Side-chain edits in a minibinder for a cupin domain

The target is a cupin type-2 domain-containing protein from unclassified Planctomycetota: MSQPNAKRPRVIDWMGGPSYRPLLEGEPATCGMRSGRGELATGEEIGEHSTGRHEEVLVVIDGTGQVHVEGHDPLTIRGGQEAYIPPQSTHNVRNTGEAPLRYIYVVAPVAAANEG

The starting design is a helical minibinder of 74 residues: SLYERKKRKFREARRKLRELVEKYPEEFAAIRELAEIAPLVELGFFVAEYVEDEEAKREFEEILEEYDRVNRMR

Predicted starting complex, target first:
């Protein structure tokens, strides 16, 4: 199940490496929180997916894009902003600018989401 | 429209992924929830780490390649 010493304070360097990579991978390294770095070239999108039983923040480093959330108008995002995506939200992230869209995503489990 | 075609194709890739997980349930056990919700590019890092069966990995890569082709449609 859990390994208590795997939840140590630490610093994670997200500069460099592949354009998309996990940083915090959830249990057992955390109590369920995941995070990672995303980078989308012009015209790229991450592809439709869901927050499920989690809530999500996208922290935008630089570039310009849109978050498309089913049932809502698109949300424009740019460097210096963050977007919140609630549980059970089917969404997609698109680079609508002319430079790479770079962001950190953070997702956290929501226990109440299971109650329906 | 291009948007609607991409959307249908992304959903088809997700369906194929669900079928793959059901075909190799022990291989995907540790990452089953991620397979249901995460973007396929993120899932690819977890498949590389947690799935050992080479056939399951190859089948996942085929799905990811289709996903990447759809992402590049313009």

The site centers on a glutamate-rich target loop running from G43 to R53, together with P18, Y20, R21, P22, E25, R34 and Y105. Binder helices 1 and 5 meet the long loop, while helix 4 lies against the surface around target Y20. All structures here are computed, and the verdicts on binding come from scoring those models, with nothing measured. Each variant is compared with the template, the best design so far.

The first variant is F10M, in helix 1, where the phenylalanine rests against target E45 and G47. The edit is predicted to be neutral. Methionine retains only the G47 contact, which suggests that the ring is dispensable. The starting design remains the template.

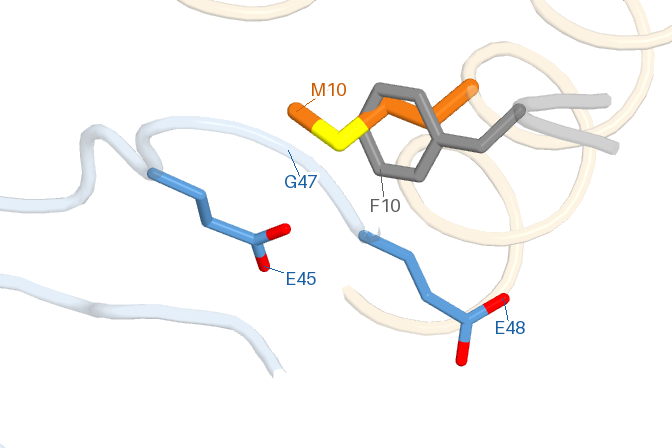
F10M near target E45, G47 and E48, with the old side chain gray, the new one orange and target residues blue. The close-ups each come from a single predicted structure, whose polar contacts are dashed; some don't hold up in repeat predictions, and the text doesn't count them.

P39V replaces a proline in the loop before helix 4 that sits against target I46 and H49. This is predicted to impair binding severely, and no reliable complex emerges. Valine branches close to the backbone and may suit this turn poorly.

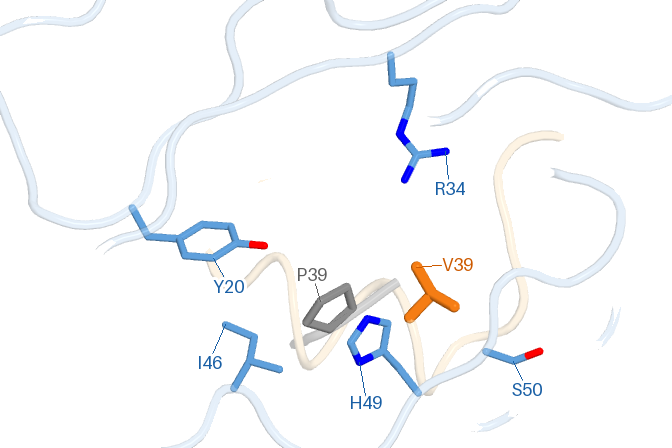
P39V laid onto the template's pose, with target Y20, R34, I46, H49 and S50.

In helix 5, Y67R changes a tyrosine that touches target I46 and hydrogen bonds to the backbone of I46 and G47. The variant is superior by the score and becomes the template. Arginine bonds to the backbone of target E45 and I46, while binder Y3 gains contact with target R94 and binder K6 trades its E45 salt bridge for a bond to the G43 backbone. A positive hydrogen-bond donor plausibly suits this acidic loop.

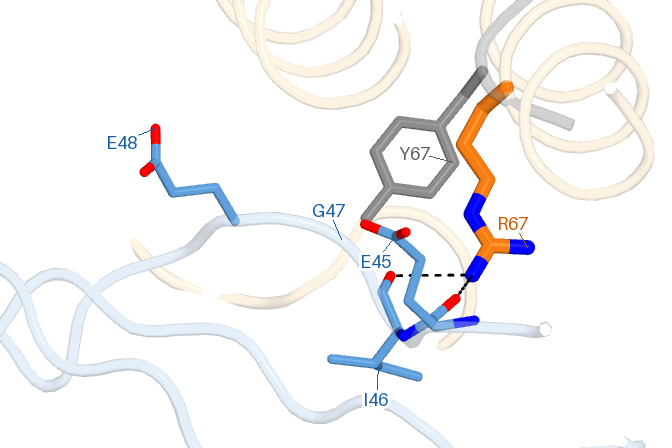
Y67R beside target E45, I46, G47 and E48.

F10P returns to the ring lying against target E45 and G47. The edit is predicted to be strongly deleterious, leaving the binder without a dependable placement. Proline lacks a backbone amide hydrogen and probably disrupts helix 1.

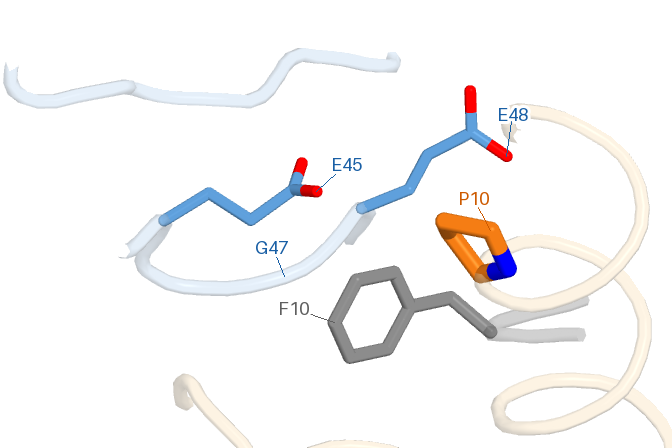
F10P with target E45, G47 and E48.

R14Y alters a helix 1 arginine that only grazes target E48 and H49. By the score, the variant is inferior. Tyrosine is equally peripheral, but binder I37 loses its contact and backbone hydrogen bond with target S50. Removing a positive charge near E48 may contribute, although the local contacts offer no clear explanation.

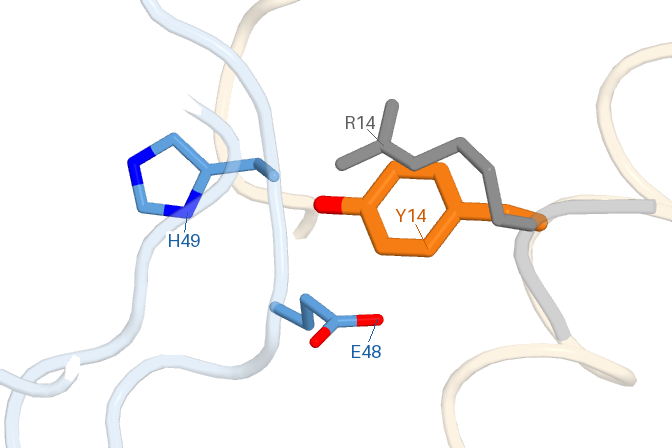
R14Y near target E48 and H49.

E33D shortens a helix 3 glutamate that, in this template, just brushes target R53 and H54. The predicted effect is neutral, and the edit is not kept. Aspartate makes no lasting contact, and binder I37 loses its S50 hydrogen bond while gaining contact with target H54. Position 33 appears to contribute little.

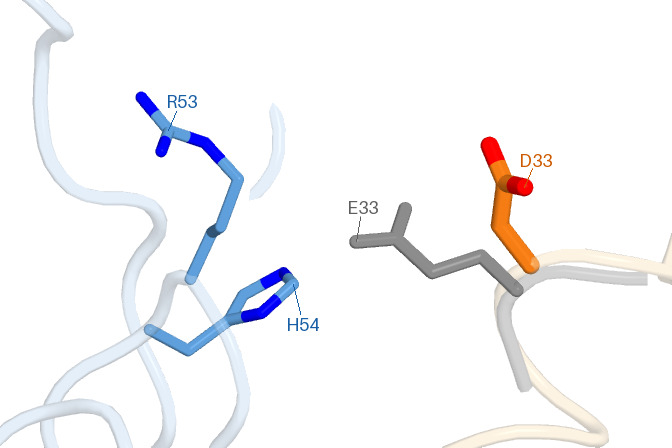
E33D near target R53 and H54.

E42K reverses the charge of a helix 4 glutamate that forms a salt bridge with target R34 and touches Y20 and Y105. The reversal is predicted to impair binding. Lysine still reaches Y20 but places a positive charge beside R34, so an attraction probably becomes a repulsion.

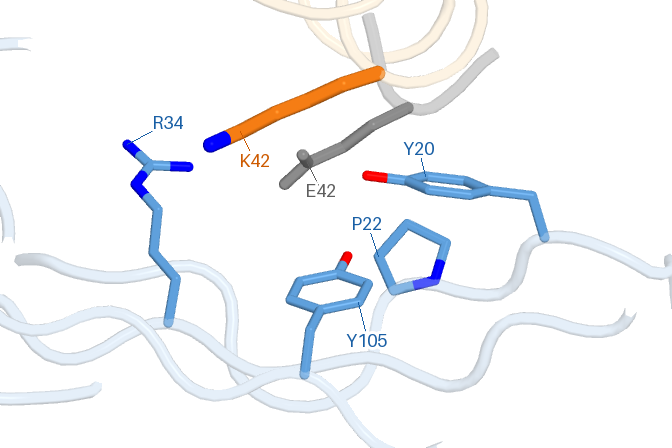
E42K among target Y20, P22, R34 and Y105.

P39N again replaces the loop proline against target I46 and H49. This edit is predicted to be beneficial and joins Y67R in the template. Asparagine preserves both contacts and adds packing and a hydrogen bond with target Y20. Elsewhere, binder R67 gains a salt bridge with target E44, while binder I37 shifts from S50 to H54. Unlike valine, asparagine is polar and adapts readily to turns, which may explain their different outcomes.

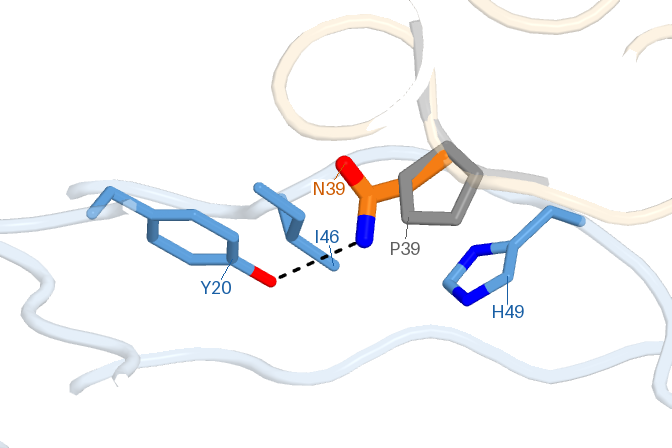
P39N with target Y20, I46 and H49.

N71H changes a helix 5 asparagine that touches target E44 and hydrogen bonds to the E45 backbone. The variant is far inferior by the score. Histidine contacts both glutamates and bonds to E44, but the backbone bond disappears, as does the salt bridge from binder R67 to E44. The ring seems a poor substitute for a small amide here.

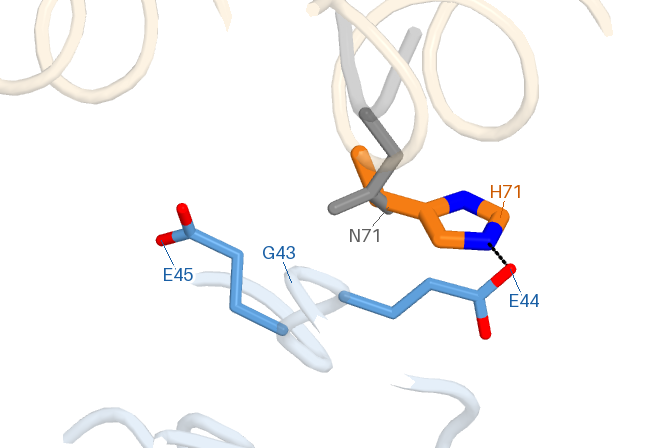
N71H beside target G43, E44 and E45.

V41L enlarges a helix 4 valine nestled against target Y20 and I46. Predicted binding is essentially unchanged, so valine stays. Leucine touches the same residues, and binder I37 regains its S50 hydrogen bond. This hydrophobic patch apparently accepts either side chain.

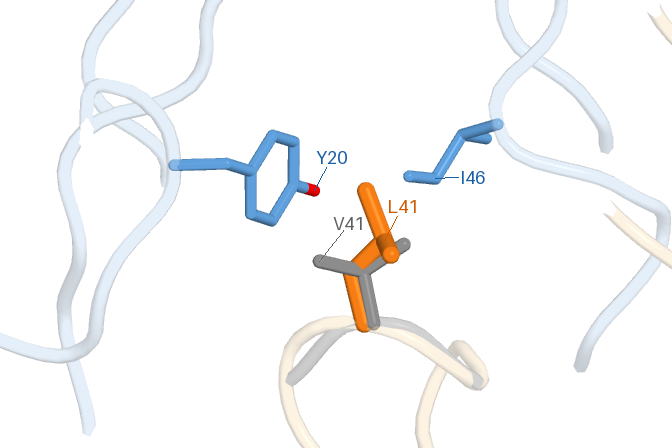
V41L against target Y20 and I46.

V70I adds a methyl group to a helix 5 residue with no persistent target contact. The edit is predicted to improve binding and enters the template. Isoleucine makes no lasting contact either, so the interface does not explain the gain. Better helix stability or internal packing is one possibility.

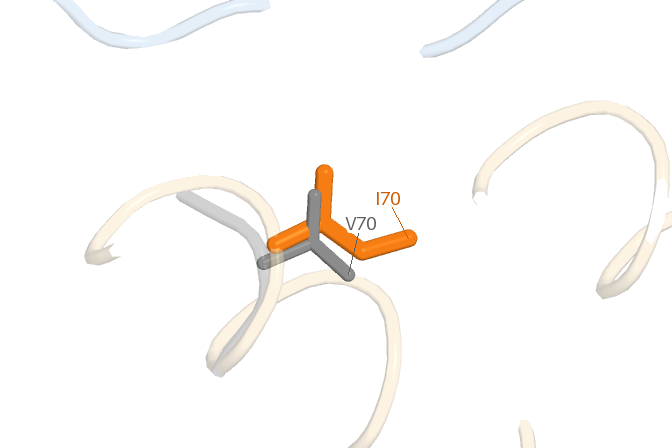
V70I, with no target residue close enough to be drawn.

F10Y adds a hydroxyl to the ring that lies on target E45 and G47. The score is about level, and the template keeps phenylalanine. Tyrosine hydrogen bonds to E45 and also reaches E48; binder K6 regains its E45 salt bridge, while binder Y3 leaves target R94. These changes may offset one another, or the new bond may merely replace one to water.

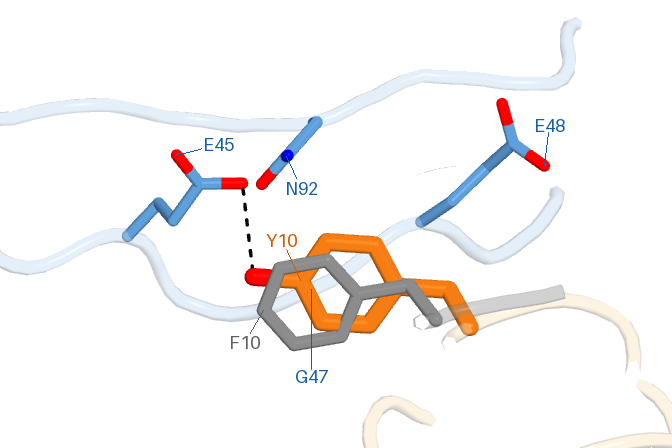
F10Y with target E45, G47, E48 and N92.

E49Q removes the charge from a helix 4 glutamate that lies close to target E25. The resulting design is superior by the score and takes over as template. Glutamine hydrogen bonds to E25, with no other contact changes. An amide of nearly the same shape probably turns a repulsion into a favorable pairing.

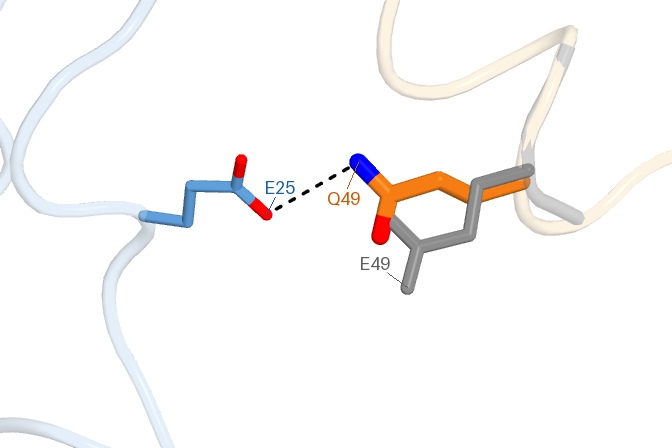
E49Q beside target E25.

E42L puts a hydrophobic residue in place of the glutamate that pairs with target R34 and touches Y105. The prediction is sharply deleterious, with no credible bound arrangement. Leucine, like lysine, cannot form the salt bridge, suggesting that the acid matters. The contacts do not show why leucine fares worse.

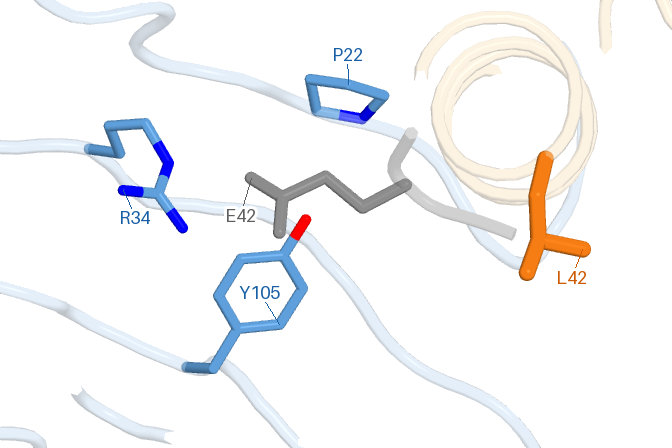
E42L laid onto the template's pose, with target P22, R34 and Y105.

N71Y replaces the asparagine that touches target E44 and bonds to the E45 backbone. It is predicted to impair binding greatly. Tyrosine leans against both glutamates but makes no hydrogen bond. Both rings tried here lose the backbone bond, which points to that bond, or the compact fit allowing it, as important.

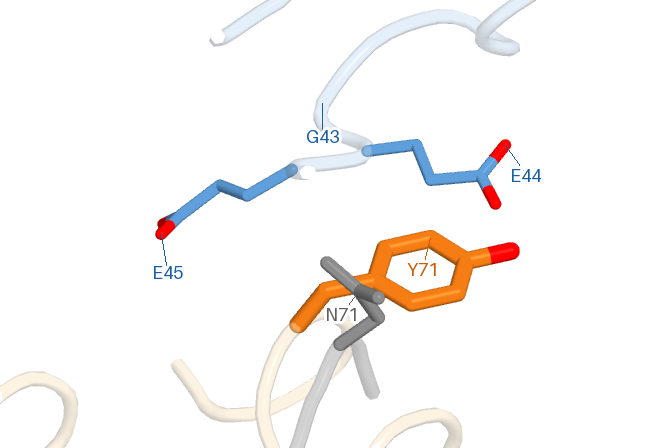
N71Y beside target G43, E44 and E45.

R67D exchanges the arginine that now forms a salt bridge with target E44, bonds to the backbone of E45 and I46, and touches I46. The variant is much inferior by the score, and the model cannot place it with confidence. Aspartate is short, cannot donate those bonds and would likely be repelled by the loop's glutamates.

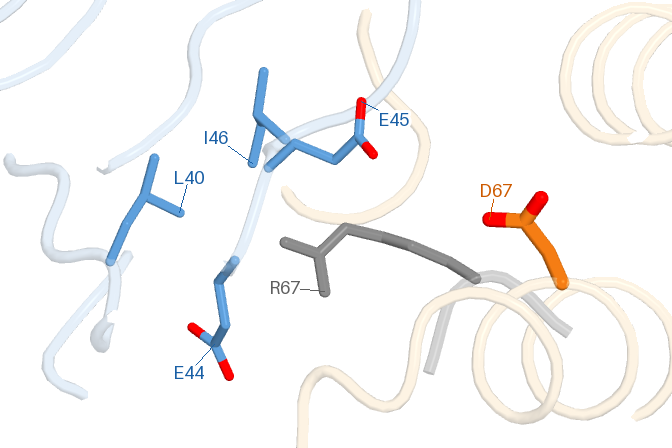
R67D with target L40, E44, E45 and I46.

R67M substitutes a long, uncharged side chain for the same arginine, with its ties to target E44, E45 and I46. The edit is predicted to be deleterious, though less so than aspartate. Methionine keeps only the packing against I46, and binder I37 loses its S50 hydrogen bond. Packing alone appears unable to replace arginine's polar interactions.

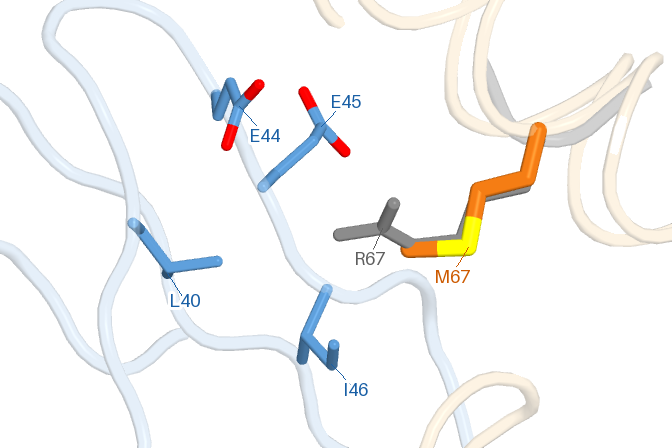
R67M with target L40, E44, E45 and I46.

The best design overall carries P39N+E49Q+Y67R+V70I. It is far superior to the start by the score, and its interface is predicted with confidence. Its sequence is: SLYERKKRKFREARRKLRELVEKYPEEFAAIRELAEIANLVELGFFVAQYVEDEEAKREFEEILEERDRINRMR

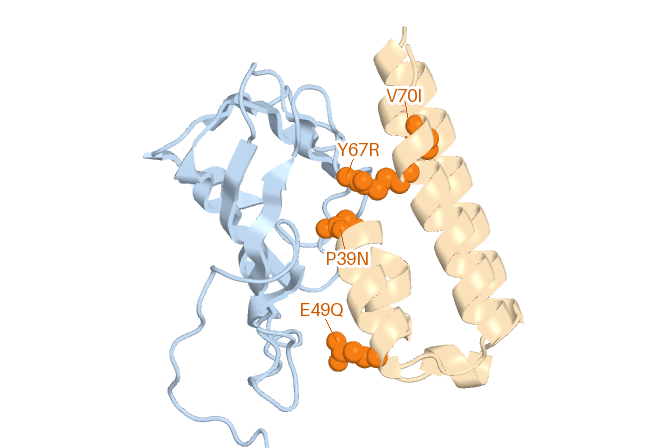
The final complex, with the target pale blue, the binder pale orange and the side chains that differ from the start as orange spheres.

The predictions favor a binder that meets the target's acidic loop with hydrogen-bond donors: arginine at 67 for target E44 and the E45 and I46 backbone, and a compact asparagine at 71 for the E45 backbone. On the other side of the site, they favor glutamate at binder 42 opposite target R34, glutamine at 49 beside E25, and asparagine at 39 bonding to Y20. Valine or leucine at 41 covers target Y20 and I46, and isoleucine is preferred to valine at 70 for reasons the contacts leave open. Binder F45, lying across target P18 to P22, and R11, paired with target E48 and E70, also carry the modelled interface but are not varied.

Binder position 10 tolerates phenylalanine, methionine or tyrosine, and position 33 either acid. The models argue against proline at 10, tyrosine at 14, valine at 39, rings at 71, loss of the charge at 42 or 67, and like charges facing each other across the interface.